# Mutating a nanobody against a Bacteroidia thiamine-binding domain protein

The target was a thiamine-binding protein domain-containing protein from Bacteroidia.

Target sequence: MSVLVNFAMFPTDTGSSLSTPVSKVIELIKNSGVQYQLGPMGTTIETEGMEEALDVINQAHTLLAKNHDRIYTTITIDARKGDVGRMQSKIQSIENNIGKVNT

Starting nanobody, numbered sequentially along the chain: QVQLVESGGGLVQPGGSLRLSCVASGFTFSKYAMNWFRQAPGKEREFVAGVWSSGGITYYADSVKGRFTVSRDDAKNTVYLQMNSLKPEDTGVYYCKRWDRKNRRYLWGQGTQVTVSS

Here is the predicted structure of the unmutated complex.
């Protein structure tokens, strides 16, 4: 099983300062041991099962909820049977077709 | 009974090498991704390296890229961490970890101490 998740999570009650809460979420993901990639539209993670992916997202939410009354989250999930490593293999498949791309 | 047992830690001088092992039992080892974490005194556990269940696909914390290599031997139910060019900041207790699908939590080994000191 390969579960690929793109998500963005941030508090909506902080006024002007978002860098610290977002940085804490990224640090949590970095230290979770899942493979991840930070992108301009959110963070992508890959796990071997849905439960692990949702646990990472729930931990991120719980971390922010300690100090924030309102949290906005978007989550896109692509789960499929088969081997893991799709984060890298999706890029490689495109590059095999059209040459090197920016990532 | 599911168990993860780390070994291979010890005292080593800066620039030296160690190879850690984590032997797994009580589950179908080849179907699980395995991670290495470490914890320095007074600090939180931090991710070091991971290897997917498919074998051959690995990923690393930036602080260890190029120095550490994670690998697995599914026939021996063992994941390895080859640590080269060791630095004092690599000192800590090293743990292996996997996701426990049954209990929906992470399963951790008991750890092995690595000390890098002159």
């Amino acid at each position: 099983m390969s579960v690929l998740v793109n998500f963005a999570m941030f508090p909506t009650d902080t006024g002007s300062s978002l860098s610290t809460p977002v940085s804490k979420v990224i640090e949590l993901i970095k230290n979770s041991g899942v493979q991840y990639q930070l992108g301009p539209m959110g963070t992508t993670i890959e796990t071997e099962g849905m439960e692990e992916a949702l646990d990472v997202i729930n931990q991120a939410h719980t971390l922010l909820a300690k100090n924030h009354d309102r949290i906005y989250t978007t989550i896109t999930i692509d789960a499929r049977k088969g081997d893991v490593g799709r984060m890298q293999s999706k890029i490689q498949s495109i590059e095999n077709n059209i040459g090197k791309v920016n990532t | 009974q599911v168990q993860l047992v780390e070994s291979g830690g010890g005292l080593v001088q800066p620039g030296g090498s160690l190879r850690l092992s984590c032997v797994a039992s009580g589950f179908t080892f080849s179907k699980y991704a395995m991670n290495w974490f470490r914890q320095a005194p007074g600090k939180e556990r931090e991710f070091v390296a991971g290897v997917w269940s498919s074998g051959g696909i690995t990923y690393y914390a930036d602080s260890v890229k190029g120095r550490f290599t994670v690998s697995r031997d599914d026939a021996k139910n063992t994941v390895y961490l080859q640590m080269n060019s060791l630095k004092p900041e690599d000192t800590g207790v090293y743990y292996c970890k996997r996701w426990d699908r049954k209990n929906r939590r992470y399963l951790w080994g008991q750890g092995t101490q690595v000390t890098v000191s002159s």

All structures were computed, and each outcome came from comparing predicted interfaces rather than from measurement.

Trial 1. The first mutation was I to T at position 57, where the CDR2 isoleucine grazed target V84, G85 and Q88. Predicted binding was essentially unchanged, and the starting design remained the current lead. Threonine made no lasting contact, suggesting that the isoleucine had contributed little.

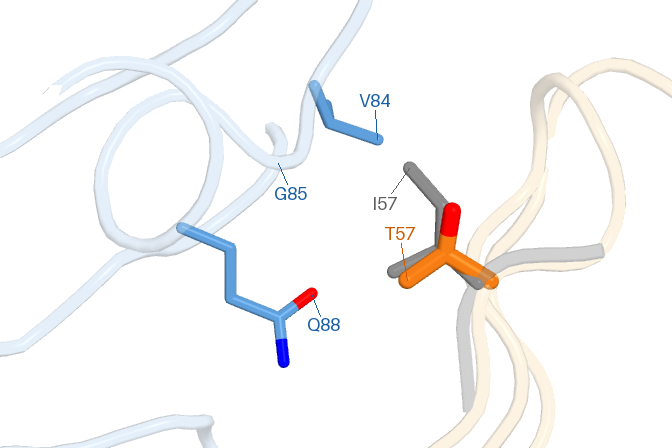
I to T at position 57, with the old side chain gray, the new one orange, and target V84, G85 and Q88 blue. The close-ups each come from a single predicted structure, whose polar contacts are dashed; the text follows the consensus of the predictions, so the two can differ.

Trial 2. W to Y at position 52 replaced a CDR2 tryptophan that hydrogen-bonded to target Q35 and lay against E46, T47, E48 and V84. The modelled interface improved, and this variant became the current lead. Tyrosine kept the Q35 bond and much of the packing while adding a hydrogen bond to the target's E46 backbone. Binder S54 also gained a backbone bond to target E48, although binder Y106 lost its bond to target E52. The phenol probably suited a site offering both a packing surface and polar partners.

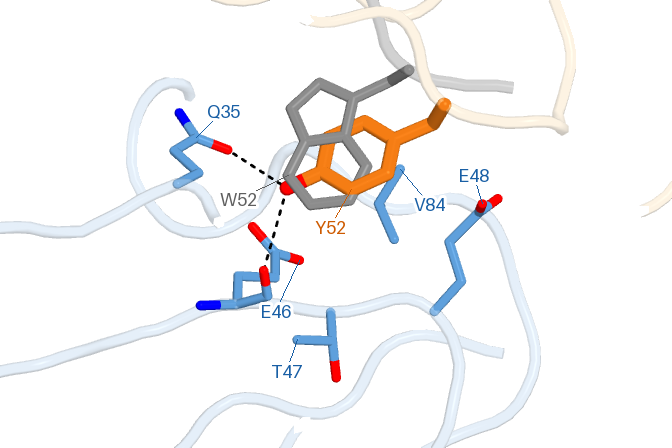
W to Y at position 52, with target Q35, E46, T47, E48 and V84.

Trial 3. In CDR3, Y to I at position 106 removed a ring that rested on target S32. The mutation was predicted to be harmless but was not kept. Isoleucine only brushed target N31 and S32, so the ring's packing appeared dispensable.

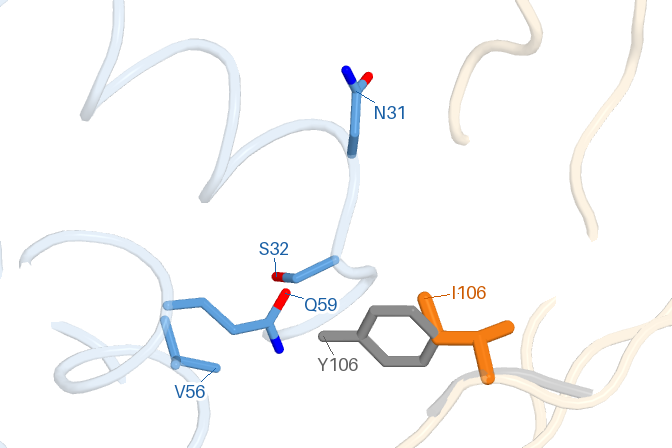
Y to I at position 106, with target N31, S32, V56 and Q59.

Trial 4. N to D at position 35 altered a CDR1 residue that sat against target G33 and hydrogen-bonded to its backbone. Predicted binding was greatly reduced, and asparagine stayed. No reliable pose emerged from which to read contacts. Aspartate has nearly the same shape but lacks the amide's hydrogen-bond donor, and its charge may have been costly to bury against the target backbone.

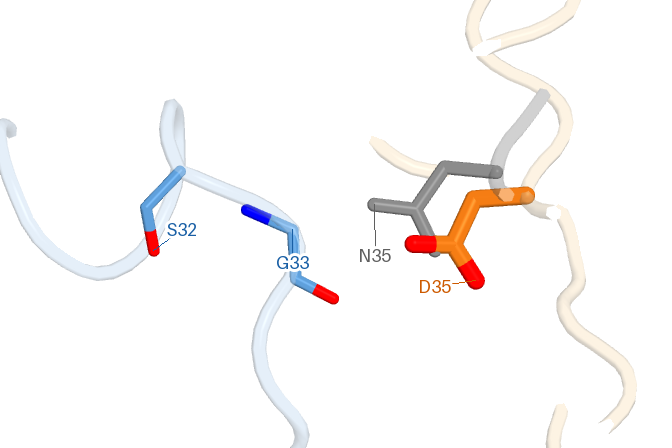
N to D at position 35, with target S32 and G33.

Trial 5. The mutation S to V at position 53 affected a CDR2 serine that bonded to target E48 through both backbone and side chain. The variant was a far poorer predicted binder and was dropped. Valine held no steady contact, and binder Y106 left target S32. Valine cannot replace the hydroxyl's bond, and its branching may also have disturbed the backbone's approach to the glutamate.

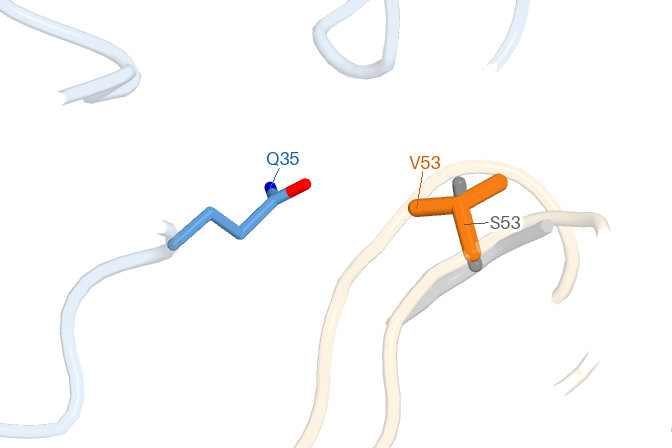
S to V at position 53, with target Q35 and the old binder laid onto the new pose.

Trial 6. K to S at position 97 shortened a CDR3 side chain that hydrogen-bonded to the backbone of target S32. The result was a predicted loss, so lysine was retained. Serine, probably too short to reach, made no lasting contact. Binder F47, Y59 and Y106 gained contacts along target N31 to G33, but these apparently did not compensate.

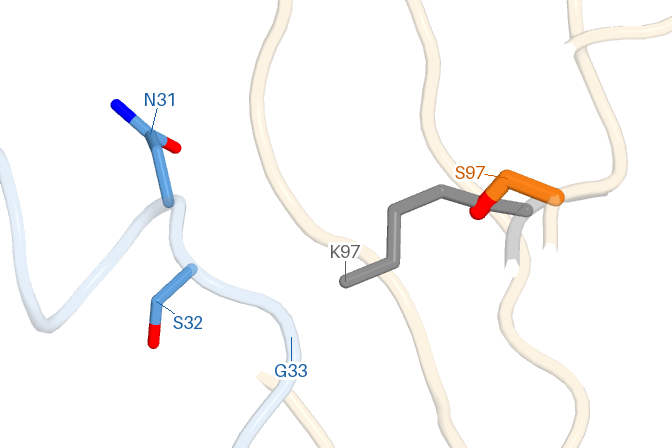
K to S at position 97, with target N31, S32 and G33.

Trial 7. Y to R at position 52 replaced the tyrosine that bonded to target Q35 and the E46 backbone and packed against Q35, E48 and V84. The modelled interface deteriorated, and tyrosine stayed. Arginine kept the Q35 bond and formed a salt bridge with E48, but lost the E46 and V84 contacts, while binder S54 lost its bond to target E48. Charge pairing seemed a poor exchange for the ring's fit.

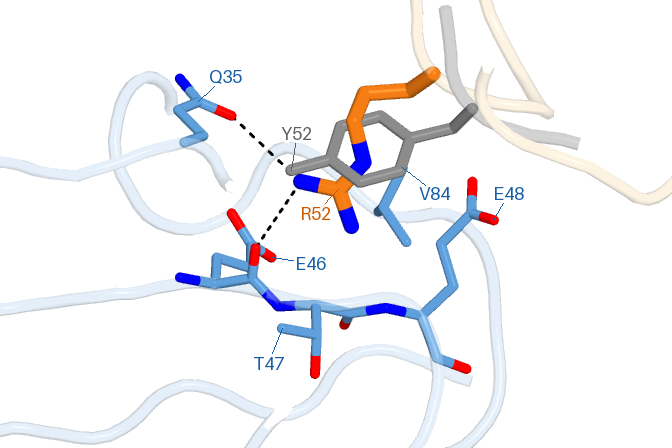
Y to R at position 52, with target Q35, E46, T47, E48 and V84.

Trial 8. I to N at position 57 exchanged an isoleucine, now resting against target V84, for a polar residue. Predicted binding stayed about level, and the current lead stood. Asparagine hydrogen-bonded to the V84 backbone, apparently trading one modest contact for another.

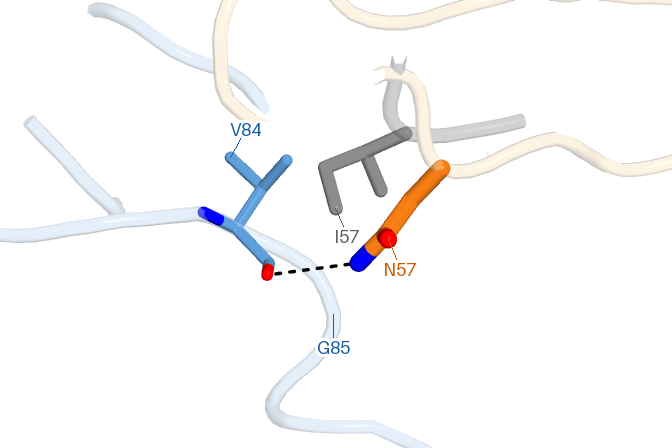
I to N at position 57, with target V84 and G85.

Trial 9. Three mutations came together: N to F at position 35, Y to K at position 52 and W to I at position 99. The asparagine had bonded to target G33, the tyrosine to target Q35 and E46, and the CDR3 tryptophan had lain against target E52 and D55. The set was predicted to be very harmful and was discarded. The binder could not be placed with confidence. Crowding at G33 and the loss of two aromatic contacts were plausible causes, but their effects could not be separated.

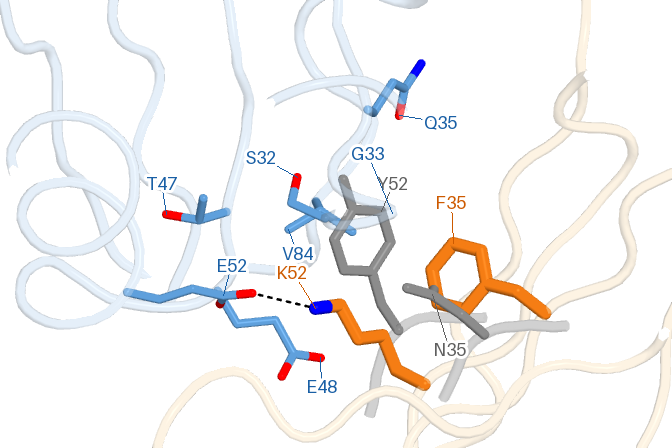
Y to K at position 52 and N to F at position 35, with target residues including G33, Q35, E48 and V84.

Trial 10. Y to N at position 52 put a short amide in place of the ring spanning target Q35, E46, E48 and V84. A large predicted loss followed, leaving the current lead in place. The pose shifted, with asparagine bonding to target D83 and touching V84, while binder N35 and F37 lost contacts with target G33 and N31, respectively. A polar group without tyrosine's reach seemed unable to hold the original arrangement.

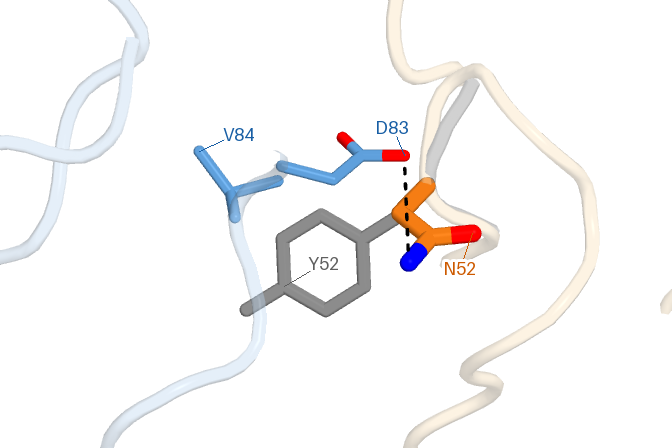
Y to N at position 52, with target D83 and V84 and the old binder laid onto the new pose.

Trial 11. Y to G at position 52 removed altogether the side chain that bonded to target Q35 and E46. Predicted binding was sharply reduced, and the mutation was not kept. Glycine scarcely reached target D83 and V84. Binder S53 gained bonds to D83, but binder Y59 lost its hold on target G33 and V34, suggesting that the ring also supported neighbouring contacts.

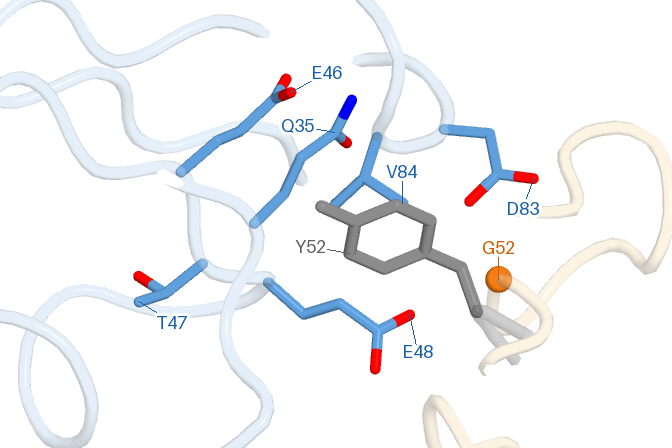
Y to G at position 52, with target Q35, E46, T47, E48, D83 and V84.

Trial 12. This trial combined I to A at position 57 with two CDR3 mutations, R to S at position 101 and K to R at position 102. The isoleucine had packed against target V84, the arginine had grazed target E51, and the lysine had no regular partner. The variant was a better predicted binder and became the current lead. Binder A57 only brushed V84, S101 settled against target E52, and R102 lightly touched target E51 and D55. Binder K97 added a bond to the target's N31 backbone. A closer fit of CDR3 against the acidic helix may have helped, though no single mutation could be credited.

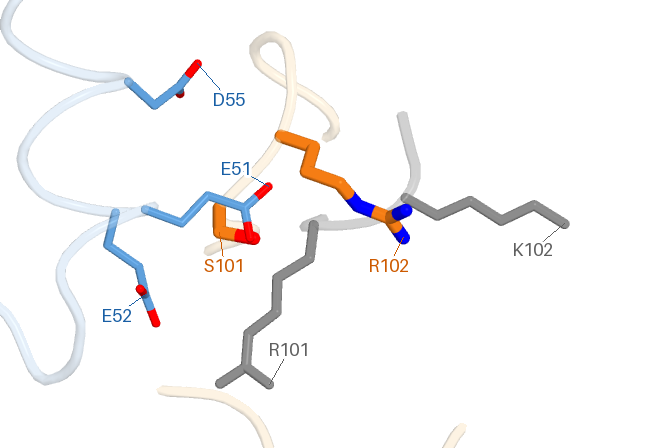
R to S at position 101 and K to R at position 102, with target E51, E52 and D55.

Trial 13. R to S at position 104 removed a CDR3 arginine in marginal contact with target D55. This brought a predicted gain and was carried into the current lead. Serine itself had no steady partner, but the backbone of binder N103 gained a hydrogen bond to target Q59. The benefit was probably indirect, with the smaller residue letting the loop settle against the helix.

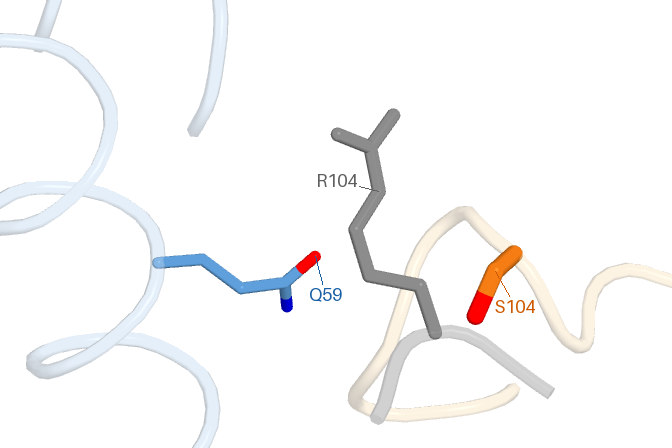
R to S at position 104, with target Q59.

Trial 14. Y to M at position 52 substituted a flexible hydrophobic chain for the ring that bonded to target Q35 and E46 and packed against E48 and V84. The modelled interface deteriorated severely, and tyrosine was retained. The binder moved, and methionine kept only the V84 contact. Hydrophobic bulk alone appeared insufficient at this site.

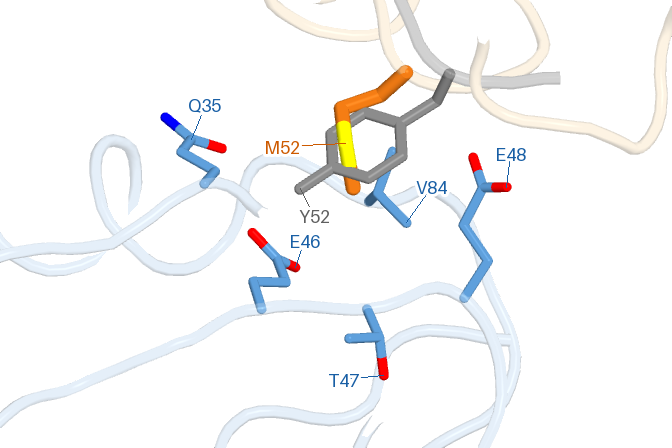
Y to M at position 52, with target Q35, E46, T47, E48 and V84.

Trial 15. S to K at position 53, Y to P at position 59 and N to R at position 103 were made together. The serine had bonded to target E48 and the asparagine's backbone to target Q59, while the CDR2 tyrosine had bonded to target G33 and lain against V34 and Q35. The result was a far poorer predicted binder, and none was kept. In a shifted pose, lysine formed a salt bridge with target D83, proline and arginine found no steady partners, and binder N35 lost target G33. Giving up three sets of contacts probably outweighed the salt bridge, although each mutation's share was unknown.

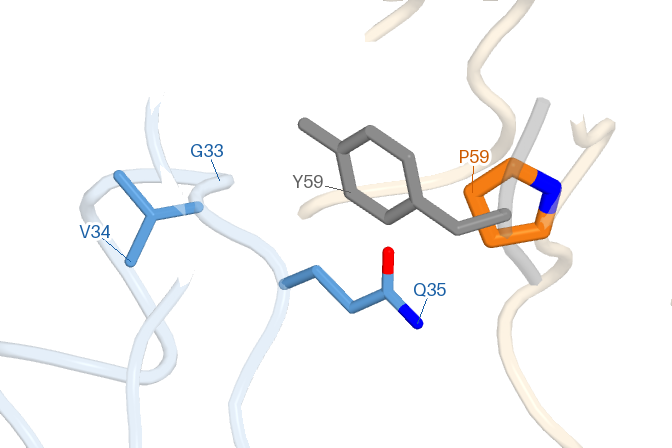
Y to P at position 59, with target G33, V34 and Q35.

Trial 16. S to D at position 101 changed a serine that packed against target E52 and D55, hydrogen-bonded to D55 and bonded through its backbone to Q59. Predicted binding was reduced, so serine stayed. The pose shifted, and aspartate merely skimmed target E51. Repulsion from the helix's carboxylates was a likely cause.

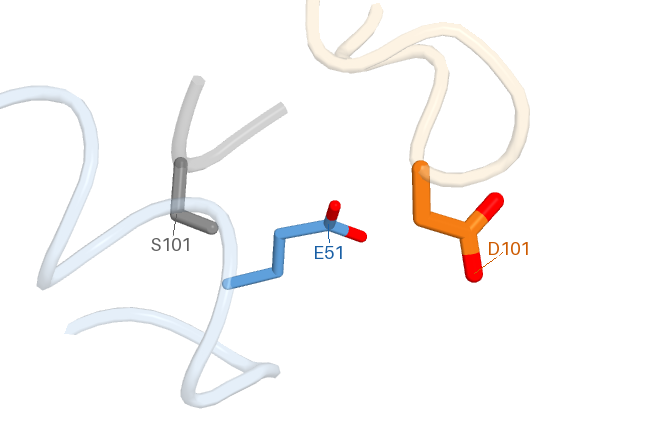
S to D at position 101, with target E51 and the old binder laid onto the new pose.

The best design was the lead from trial 13, a far better predicted binder than the start, with a confidently modelled interface. It carried W to Y at position 52, I to A at position 57, R to S at position 101, K to R at position 102 and R to S at position 104.

Final sequence: QVQLVESGGGLVQPGGSLRLSCVASGFTFSKYAMNWFRQAPGKEREFVAGVYSSGGATYYADSVKGRFTVSRDDAKNTVYLQMNSLKPEDTGVYYCKRWDSRNSRYLWGQGTQVTVSS

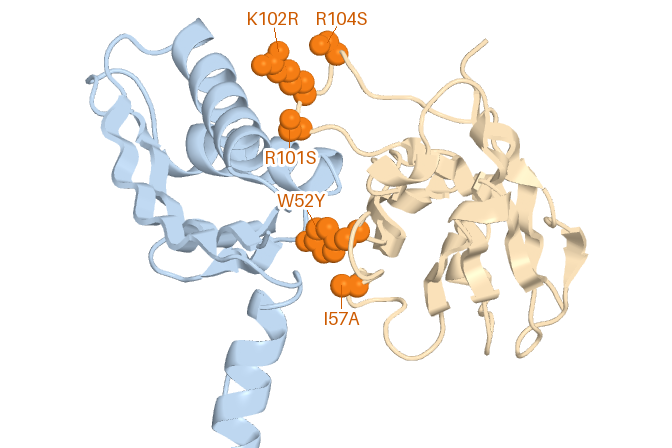
The final complex, with the target pale blue, the binder pale orange and side chains that differ from the start as orange spheres.

The predictions favored a binder that engaged three parts of this target. Around target Q35, E46 and E48, they favored tyrosine at binder position 52, combining aromatic packing with hydrogen bonds, and a small hydroxyl side chain at 53. Along target N31 to V34, they favored a neutral amide at binder position 35 and lysine's long donor at 97, accompanied by the aromatic F37, F47, Y59 and W99, none of which was tested alone. Against the helix bearing target E52, D55 and Q59, they favored a CDR3 with small neutral residues at 101 and 104, in which R102 ultimately paired with D55. Binder positions 57 and 106 tolerated the substitutions tried. The predictions argued against acidic residues at 35 or 101, valine at 53, serine at 97, and every nonaromatic residue tried at 52, even one that made a salt bridge.